A binder at this site had to contend with two kinds of chemistry: a cluster of aromatic side chains and, beside it, a helical surface rich in polar and charged groups. The target was a nuclear transport factor 2 family protein from Streptomyces, and its partner a 91-residue minibinder. Nothing was measured experimentally; all structures and binding effects were computational predictions.

Target sequence: MSSASSSRNLQIVESLYHAYAEADLDSFYKDLSPDLTWIECDGFPTPGVFRNKEEVTDNVFAVLQRDWSHWQYELDHLIDAGDSVVAIGSYRGTHGRTAKSFSARAAHVWHLADGKIIRFEQFADTHPIQSATVA

Starting binder: SEEEAYEEYALGNMRRFLKAAREAAKKKGLDVNKLNLSDEEMLKRLREKAKENGADSADKYNEAGYEVIKEMAKENGLTMADVLKVIGPAF

Predicted structure:
């Protein structure tokens, strides 16, 4: 198992979070596989399994931007797990209707093959997020 | 009224998305004027869509408003990806 492959996957995911921080959607999409599986956990505002960047855009990115006046994932650090990279961090946001804010710990698991992201899976403390949607 | 509050919430989000759509249209060299609606015209389109959808809550009105924006973007040569290049991803 090559350490160069592990370092490459870490760099790919690191670049993705940099694109996110810069609001650079083209760079964000750059290394997503056309055969992507994107999983938003149950209890999240946008739960489901999405199969390409268009579905993710329409059903996750746009919906969060529609309903939340502020929405941010704050990356703490990345864990290099070879073919996977785990992001540890927190969501912070404010709901557009209720004006309530939340903070929630979350992890993202990115799985890669041949230098492309083939799977995203999100795990989040959904209780604070759901509580913010209740007036 | 309760319905007026639902409408005001949805209109706020529609204004924000239309502003982003106009910026996206400008970047692509498209006509921005068809995306520059008055509050009255936005409200008219919102009410029509909300009625079609049977919207009965603030959240359902907001969904109707988003559908109007998505349709307008498409009619003017934009995808929602074009609009989100202005706003940025959220996940």
């Amino acid at each position: 198992m090559s350490s160069a492959s592990s370092s490459r996957n870490l760099q790919i995911v690191e670049s993705l979070y940099h694109a996110y921080a810069e609001a650079d959607l083209d760079s964000f999409y750059k290394d997503l596989s056309p055969d992507l599986t994107w999983i938003e956990c149950d209890g999240f505002p946008t739960p489901g399994v999405f199969r390409n960047k268009e579905e993710v855009t329409d059903n996750v990115f746009a919906v969060l931007q529609r309903d939340w006046s502020h929405w941010q994932y704050e990356l703490d650090h990345l864990i290099d797990a070879g073919d996977s990279v785990v992001a540890i961090g927190s969501y912070r946001g404010t709901h557009g209707r209720t004006a309530k804010s939340f903070s929630a710990r979350a992890a993202h698991v990115w799985h890669l093959a041949d230098g492309k992201i083939i799977r995203f899976e999100q795990f989040a403390d959904t209780h604070p997020i759901q509580s913010a949607t209740v007036a | 009224s309760e319905e007026e509050a639902y409408e005001e919430y949805a209109l706020g989000n529609m204004r924000r998305f239309l502003k982003a759509a106009r910026e996206a249209a400008k970047k692509k060299g498209l006509d921005v004027n068809k995306l520059n609606l008055s509050d009255e015209e936005m409200l008219k389109r919102l009410r029509e869509k909300a009625k079609e959808n049977g919207a009965d809550s603030a959240d359902k009105y907001n969904e109707a408003g988003y559908e109007v924006i998505k349709e307008m973007a498409k009619e003017n040569g934009l995808t929602m990806a074009d609009v989100l290049k202005v706003i940025g991803p959220a996940f």

The binder initially set its terminal F91 among the target's aromatics, with P89 and A90 alongside. Its helix 4 lay against target L25, T57, F61 and A62, while helices 1 and 3 gathered around target Q65, R66 and R97. A script made each candidate from the running best, and substitutions were carried forward only when the candidate improved on it.

The first candidate combined L to V at position 43, A to V at 50, A to S at 81 and K to A at 85, leaving predicted affinity about the same. Binder A85 lost the salt bridge to target D26, while S81 gained a possibly compensating hydrogen bond to target Y29. Positions 43 and 50 made no lasting target contact.

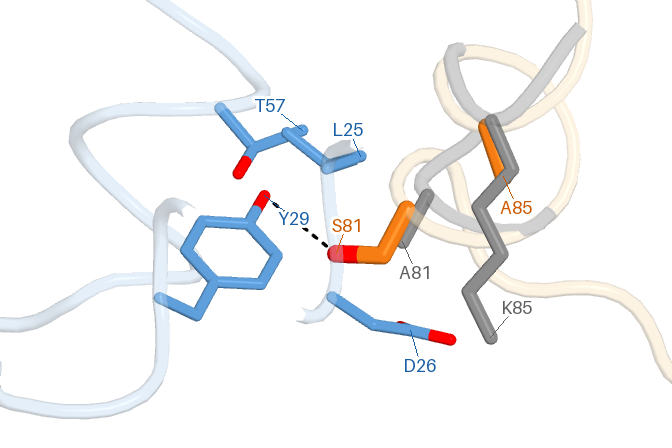
K to A at 85 and A to S at 81, with old side chains gray, new ones orange, and target L25, D26, Y29 and T57 blue. Here and below, any dashes link polar atoms that lie close in one sampled model; only those that persist from model to model count as bonds in the text.

Substituting N to W at position 62 and F to Y at 91 greatly weakened predicted binding. The tyrosine lost target F28, W38, H108, W110 and F120, perhaps because its hydroxyl was hard to bury among them. Binder W62 also gave up the hydrogen bond to target D67, so either substitution could have contributed.

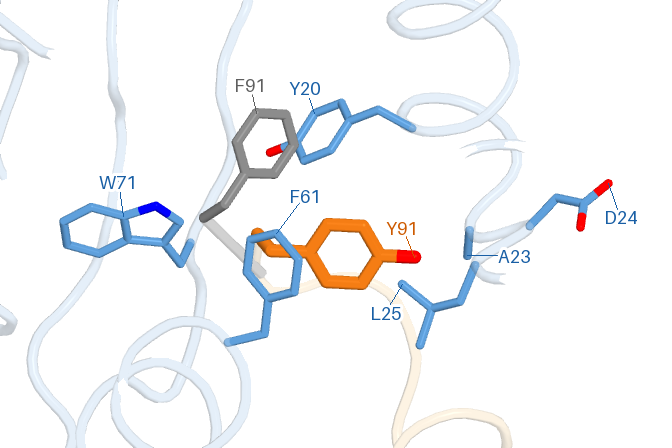
F to Y at 91 near target Y20, L25, F61 and W71, with the old binder superposed on the new pose.

Compared with the running best, the binder carrying D to S at position 31, D to E at 39, V to M at 86 and P to F at 89 showed a loss of predicted affinity. Only F89 touched the target, adding F28 to the proline's partners. Hydrogen bonds from binder N13 and G88 disappeared, which may have outweighed that packing.

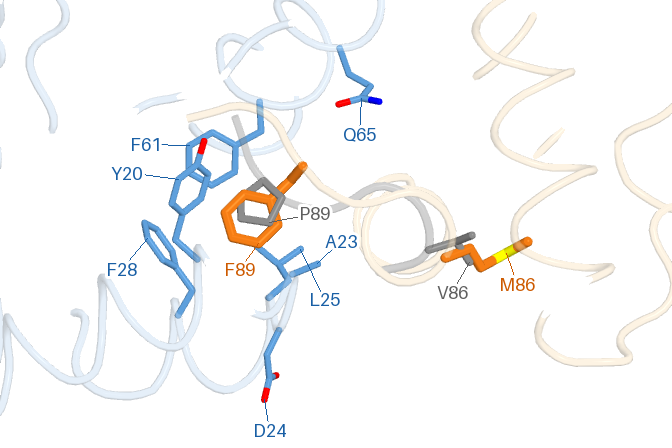
P to F at 89 and V to M at 86, with target Y20, L25, F28 and F61.

The sequence containing Y to V at position 9 and F to W at 17 was predicted to bind far more loosely. Valine no longer reached target G96 and R97, whereas tryptophan kept the packing on target Q65 and R66. The lost loop contact or the bulkier ring could have been responsible.

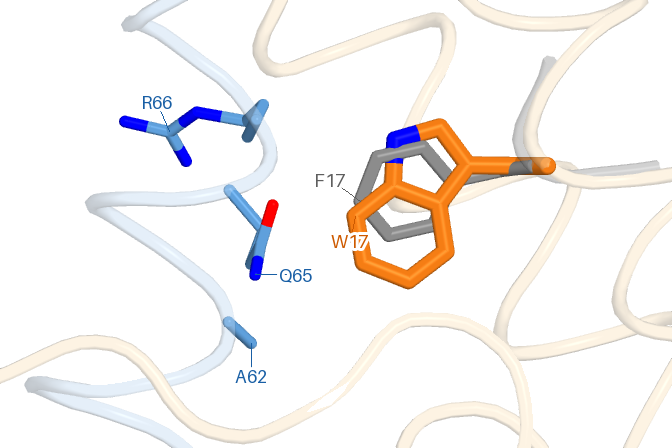
F to W at 17, with target A62, Q65 and R66.

Under K to V at position 85 and F to I at 91, the modelled interface became weaker. The salt bridge to target D26 went. Isoleucine retained most of the aromatic neighbours, although a branched aliphatic group probably fitted them less well than a flat ring.

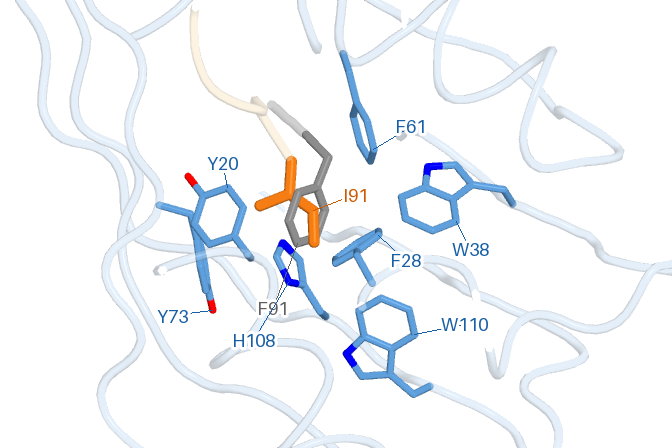
F to I at 91 among target Y20, F28, W38, F61, Y73, H108 and W110.

The candidate with Y to D at position 9 and F to H at 17 was a far weaker predicted binder than the running best. Aspartate hydrogen-bonded to the backbone of target R97, but binder D59 lost its salt bridge to that arginine. The more polar histidine kept target R66 and let go of Q65.

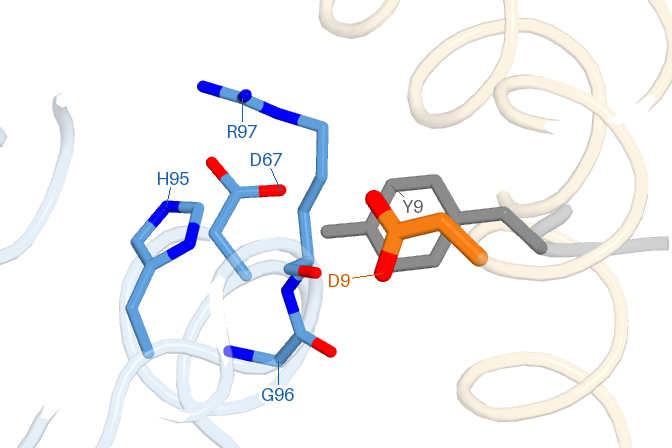
Y to D at 9, with target D67, H95, G96 and R97.

Within the binder, M to L at position 42 and A to V at 81 increased predicted affinity, and this became the running best. Where alanine had only grazed the surface, valine rested against target E54 and T57. That added packing was a plausible cause, though L42, away from the interface, might have acted through the fold.

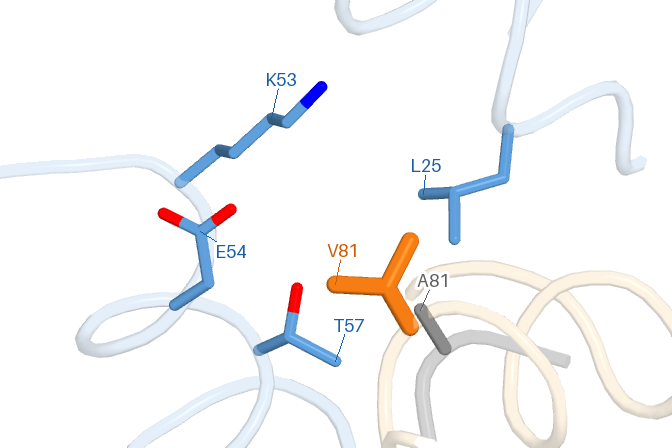
A to V at 81, with target L25, K53, E54 and T57.

Together, N to D at position 13, Y to M at 66, A to V at 90 and F to Y at 91 weakened predicted binding severely. Tyrosine again forfeited most of the aromatic cluster. Binder D13 lost the hydrogen bond to the backbone of target R66 and brought negative charge near target D67, while methionine lost target D58 and A62.

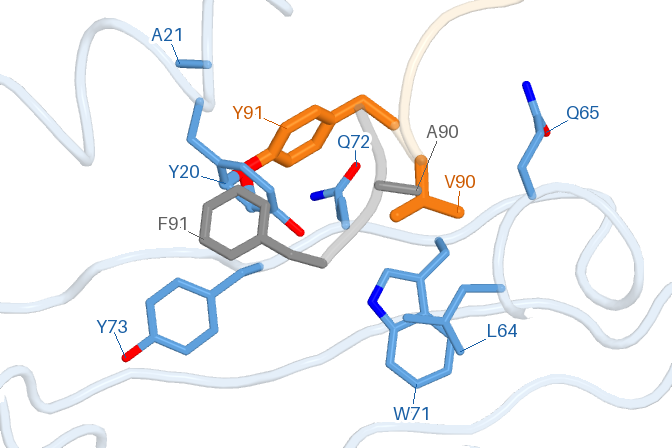
F to Y at 91 and A to V at 90 near target Y20, L64, Q65 and W71, with the old binder superposed on the new pose.

The binder carrying Y to R at position 9, N to T at 13, V to A at 81 and L to Y at 84 showed a large loss of predicted affinity. Binder Y84 lacked leucine's contact with target F61, and A81 lacked valine's packing, suggesting a poorly seated helix 4. Threonine also failed to hydrogen-bond to the backbone of target R66.

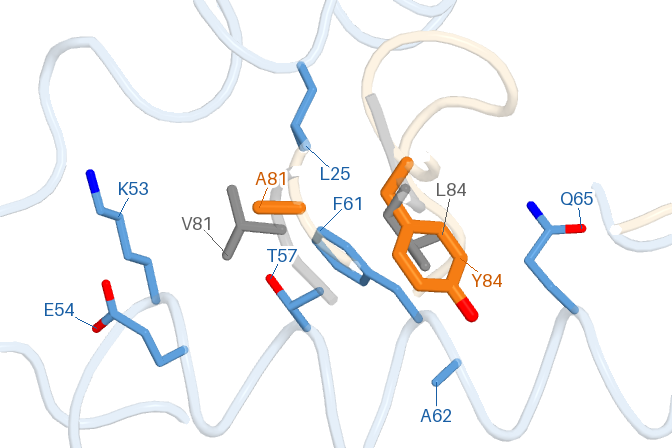
L to Y at 84 and V to A at 81, with target E54, T57, F61, A62 and Q65.

The sequence containing Y to L at position 9, D to E at 59, V to I at 81 and F to K at 91 was predicted to bind about as tightly as the running best. Lysine abandoned the aromatic cluster, and the salt bridge to target R97 vanished. Binder I81 spread over target Y29, K53, E54 and T57, but the contacts did not really explain why such losses were tolerated.

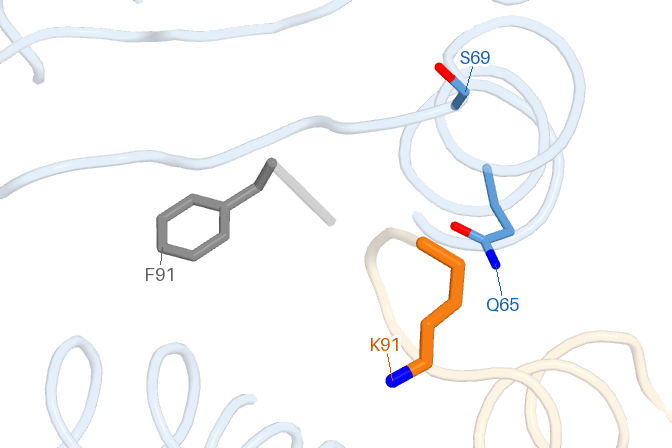
F to K at 91 near target Q65 and S69, with the old binder superposed on the new pose.

With V to A at position 81 and K to I at 85, the modelled interface became much weaker. Helix 4 surrendered both valine's packing on target E54 and T57 and the salt bridge to target D26, apparently with nothing to compensate.

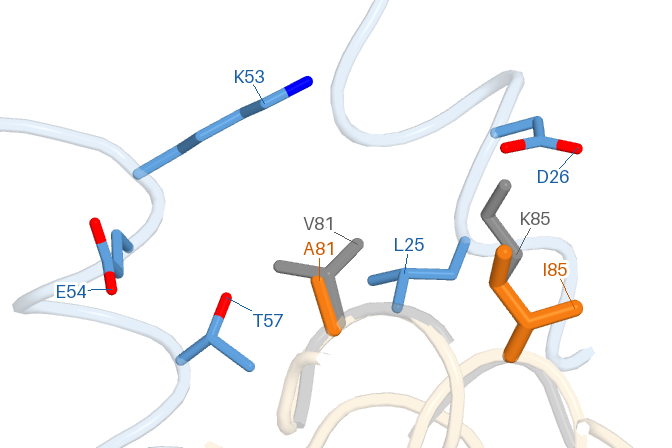
K to I at 85 and V to A at 81, with target L25, D26, E54 and T57.

Set against the running best, the candidate with D to Y at position 59 and Y to N at 66 was a roughly equivalent predicted binder. It lost the salt bridge to target R97 and the old tyrosine's contacts with target D58 and A62. New interactions, including a salt bridge from binder K70 to target D58, may have made up the difference.

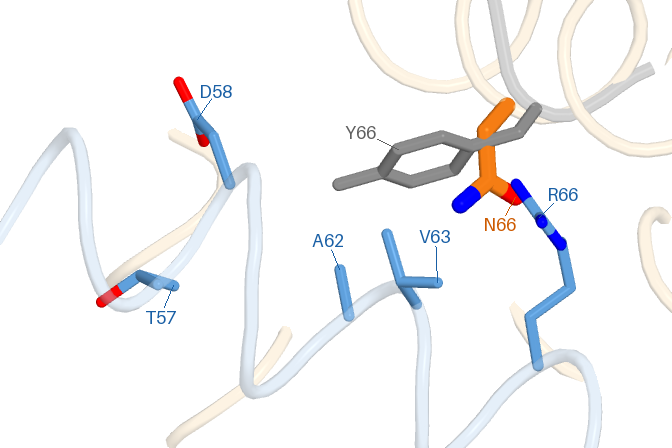
Y to N at 66, with target D58, A62 and R66.

Changing N to Q at position 62, E to D at 63, I to L at 87 and A to W at 90 did not appreciably alter predicted affinity. Glutamine preserved the hydrogen bond to target D67, aspartate paired with target R66, and tryptophan extended over target W68, S69 and H70. Binder P89 and F91 each shed some aromatic packing, possibly cancelling the gains.

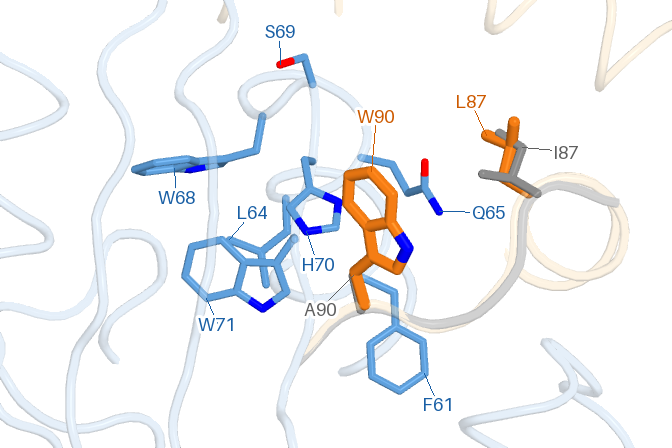
A to W at 90 and I to L at 87, with target L64, Q65, W68, S69, H70 and W71.

The substitutions N to Q at position 62, Y to L at 66, V to A at 81 and K to R at 85 left predicted binding essentially unchanged. Valine's packing went, but much of the chemistry survived: arginine paired with target D26, glutamine bonded to target D67, and leucine covered target A62 and R66.

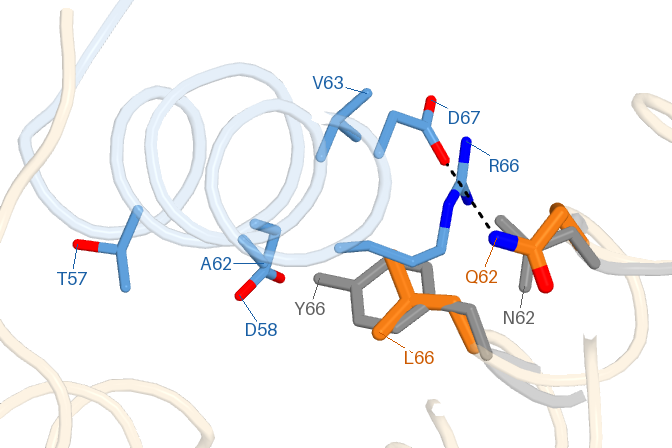
Y to L at 66 and N to Q at 62, with target D58, A62, R66 and D67.

Relative to the running best, the binder carrying A to L at position 90 and F to L at 91 lost predicted affinity. Binder L90 found no new partners, and L91 kept only target Y20 and F61, suggesting that it filled the aromatic cluster poorly.

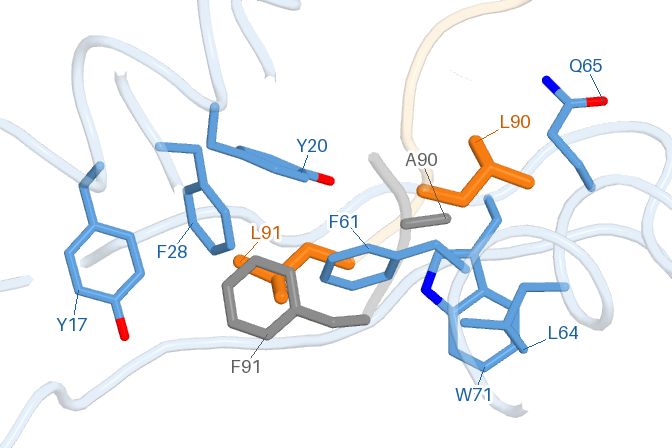
F to L at 91 and A to L at 90, with target Y17, Y20, F28, F61, L64 and W71.

The sequence containing F to R at position 17, D to E at 59, L to A at 84 and K to E at 85 was expected to bind far more loosely. Binder E59 kept the salt bridge to target R97, but the hydrophobic packing from positions 17 and 84 largely disappeared. Binder E85 faced target D26, presumably turning attraction into repulsion.

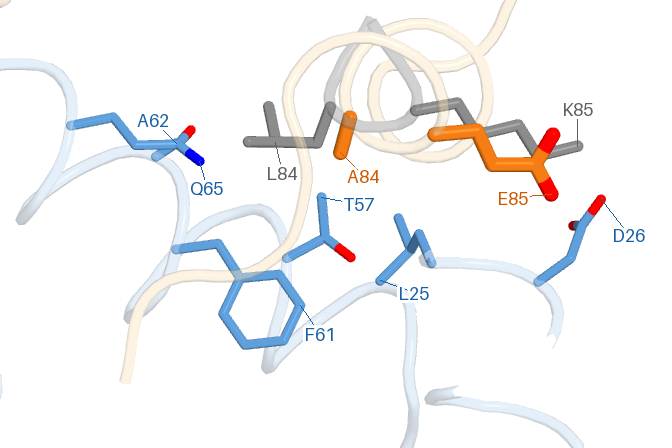
K to E at 85 and L to A at 84, with target L25, D26, T57, F61 and A62.

Under F to T at position 17, D to E at 59, Y to L at 66 and L to N at 84, the computed interface became much weaker. The binder could not be placed reliably, so no new contacts could be read. Smaller polar groups at 17 and 84 may have removed too much packing around target A62.

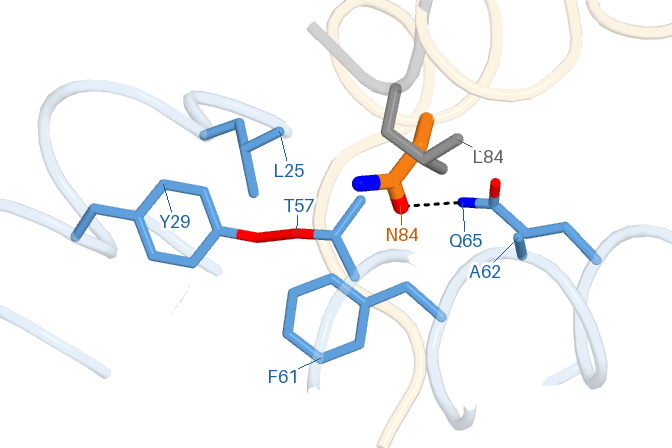
L to N at 84, with target T57, F61, A62 and Q65.

The candidate with F to A at position 17 and L to V at 84 was a weaker predicted binder than the running best. Valine retained leucine's partners, whereas alanine lost the ring's hold on target A62, Q65 and R66. That pointed toward position 17 without isolating it.

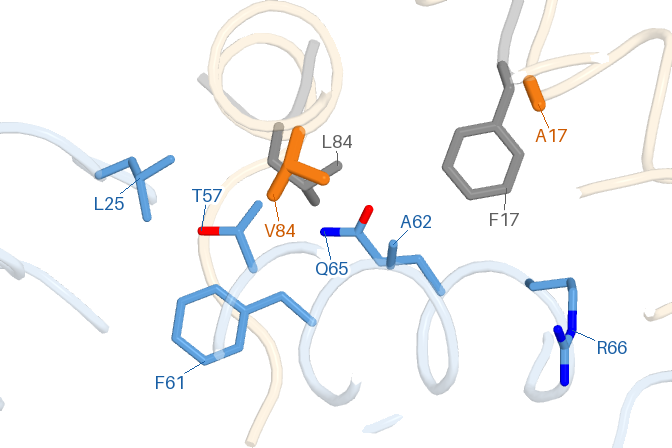
L to V at 84 and F to A at 17, with target T57, F61, A62, Q65 and R66.

Within the binder, A to L at position 21, A to V at 50, V to A at 81 and P to F at 89 increased predicted affinity, giving a new running best. Binder F89 again added target F28, this time with the hydrogen bond from binder N13 intact. Valine's packing at 81 was lost, and L21 and V50 made no persistent target contact. Since F89 had also appeared in a weaker candidate, any benefit probably depended on the accompanying substitutions.

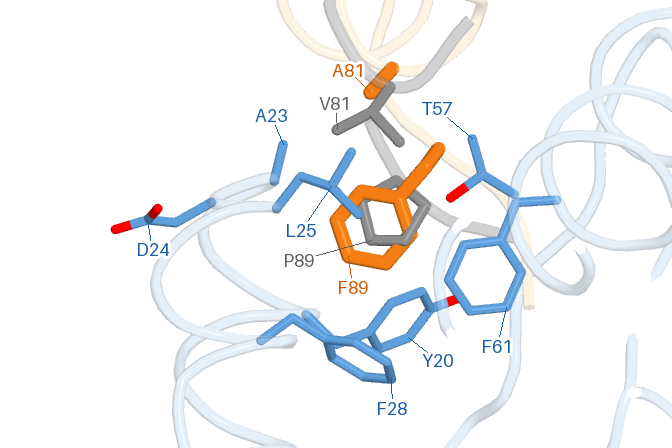
P to F at 89 and V to A at 81, with target Y20, L25, F28, T57 and F61.

That candidate was the best overall, with a confidently modelled interface and far better predicted binding than the start. It carried A to L at position 21, M to L at 42, A to V at 50 and P to F at 89, position 81 having returned to alanine.

Final binder: SEEEAYEEYALGNMRRFLKALREAAKKKGLDVNKLNLSDEELLKRLREKVKENGADSADKYNEAGYEVIKEMAKENGLTMADVLKVIGFAF

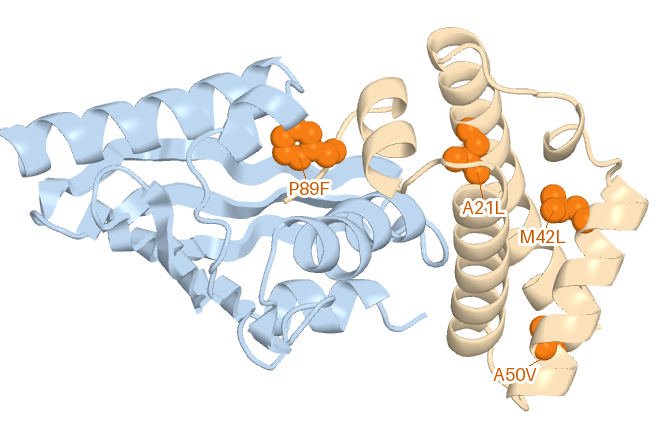
The whole final complex, with the target pale blue, the binder pale orange and side chains that differ from the start as orange spheres.

The predictions favored an aromatic binder tail, with F91 deep among target Y20, F28, W38, F61 and W110 and, in a suitable background, F89 beside it. Candidates with isoleucine or leucine at 91 fared worse and those with tyrosine far worse, although one with lysine held level, so the ring was not indispensable. Along the target helix bearing A62, Q65 and R66, they favored the hydrophobic binder residues F17 and L84 and a hydrogen-bonding amide at N13. Every candidate that replaced one of these lost ground, though always with other substitutions present.

Opposite target D26, the predictions preferred lysine or arginine at binder position 85. Alanine was tolerated once, but acidic or beta-branched residues looked best avoided. An amide at binder position 62 suited target D67, while binder positions 59, 66, 81 and 90 accepted more variety. Three of the four retained substitutions lay off the interface, suggesting that the predictions also rewarded hydrophobic packing within the helices that presented these side chains.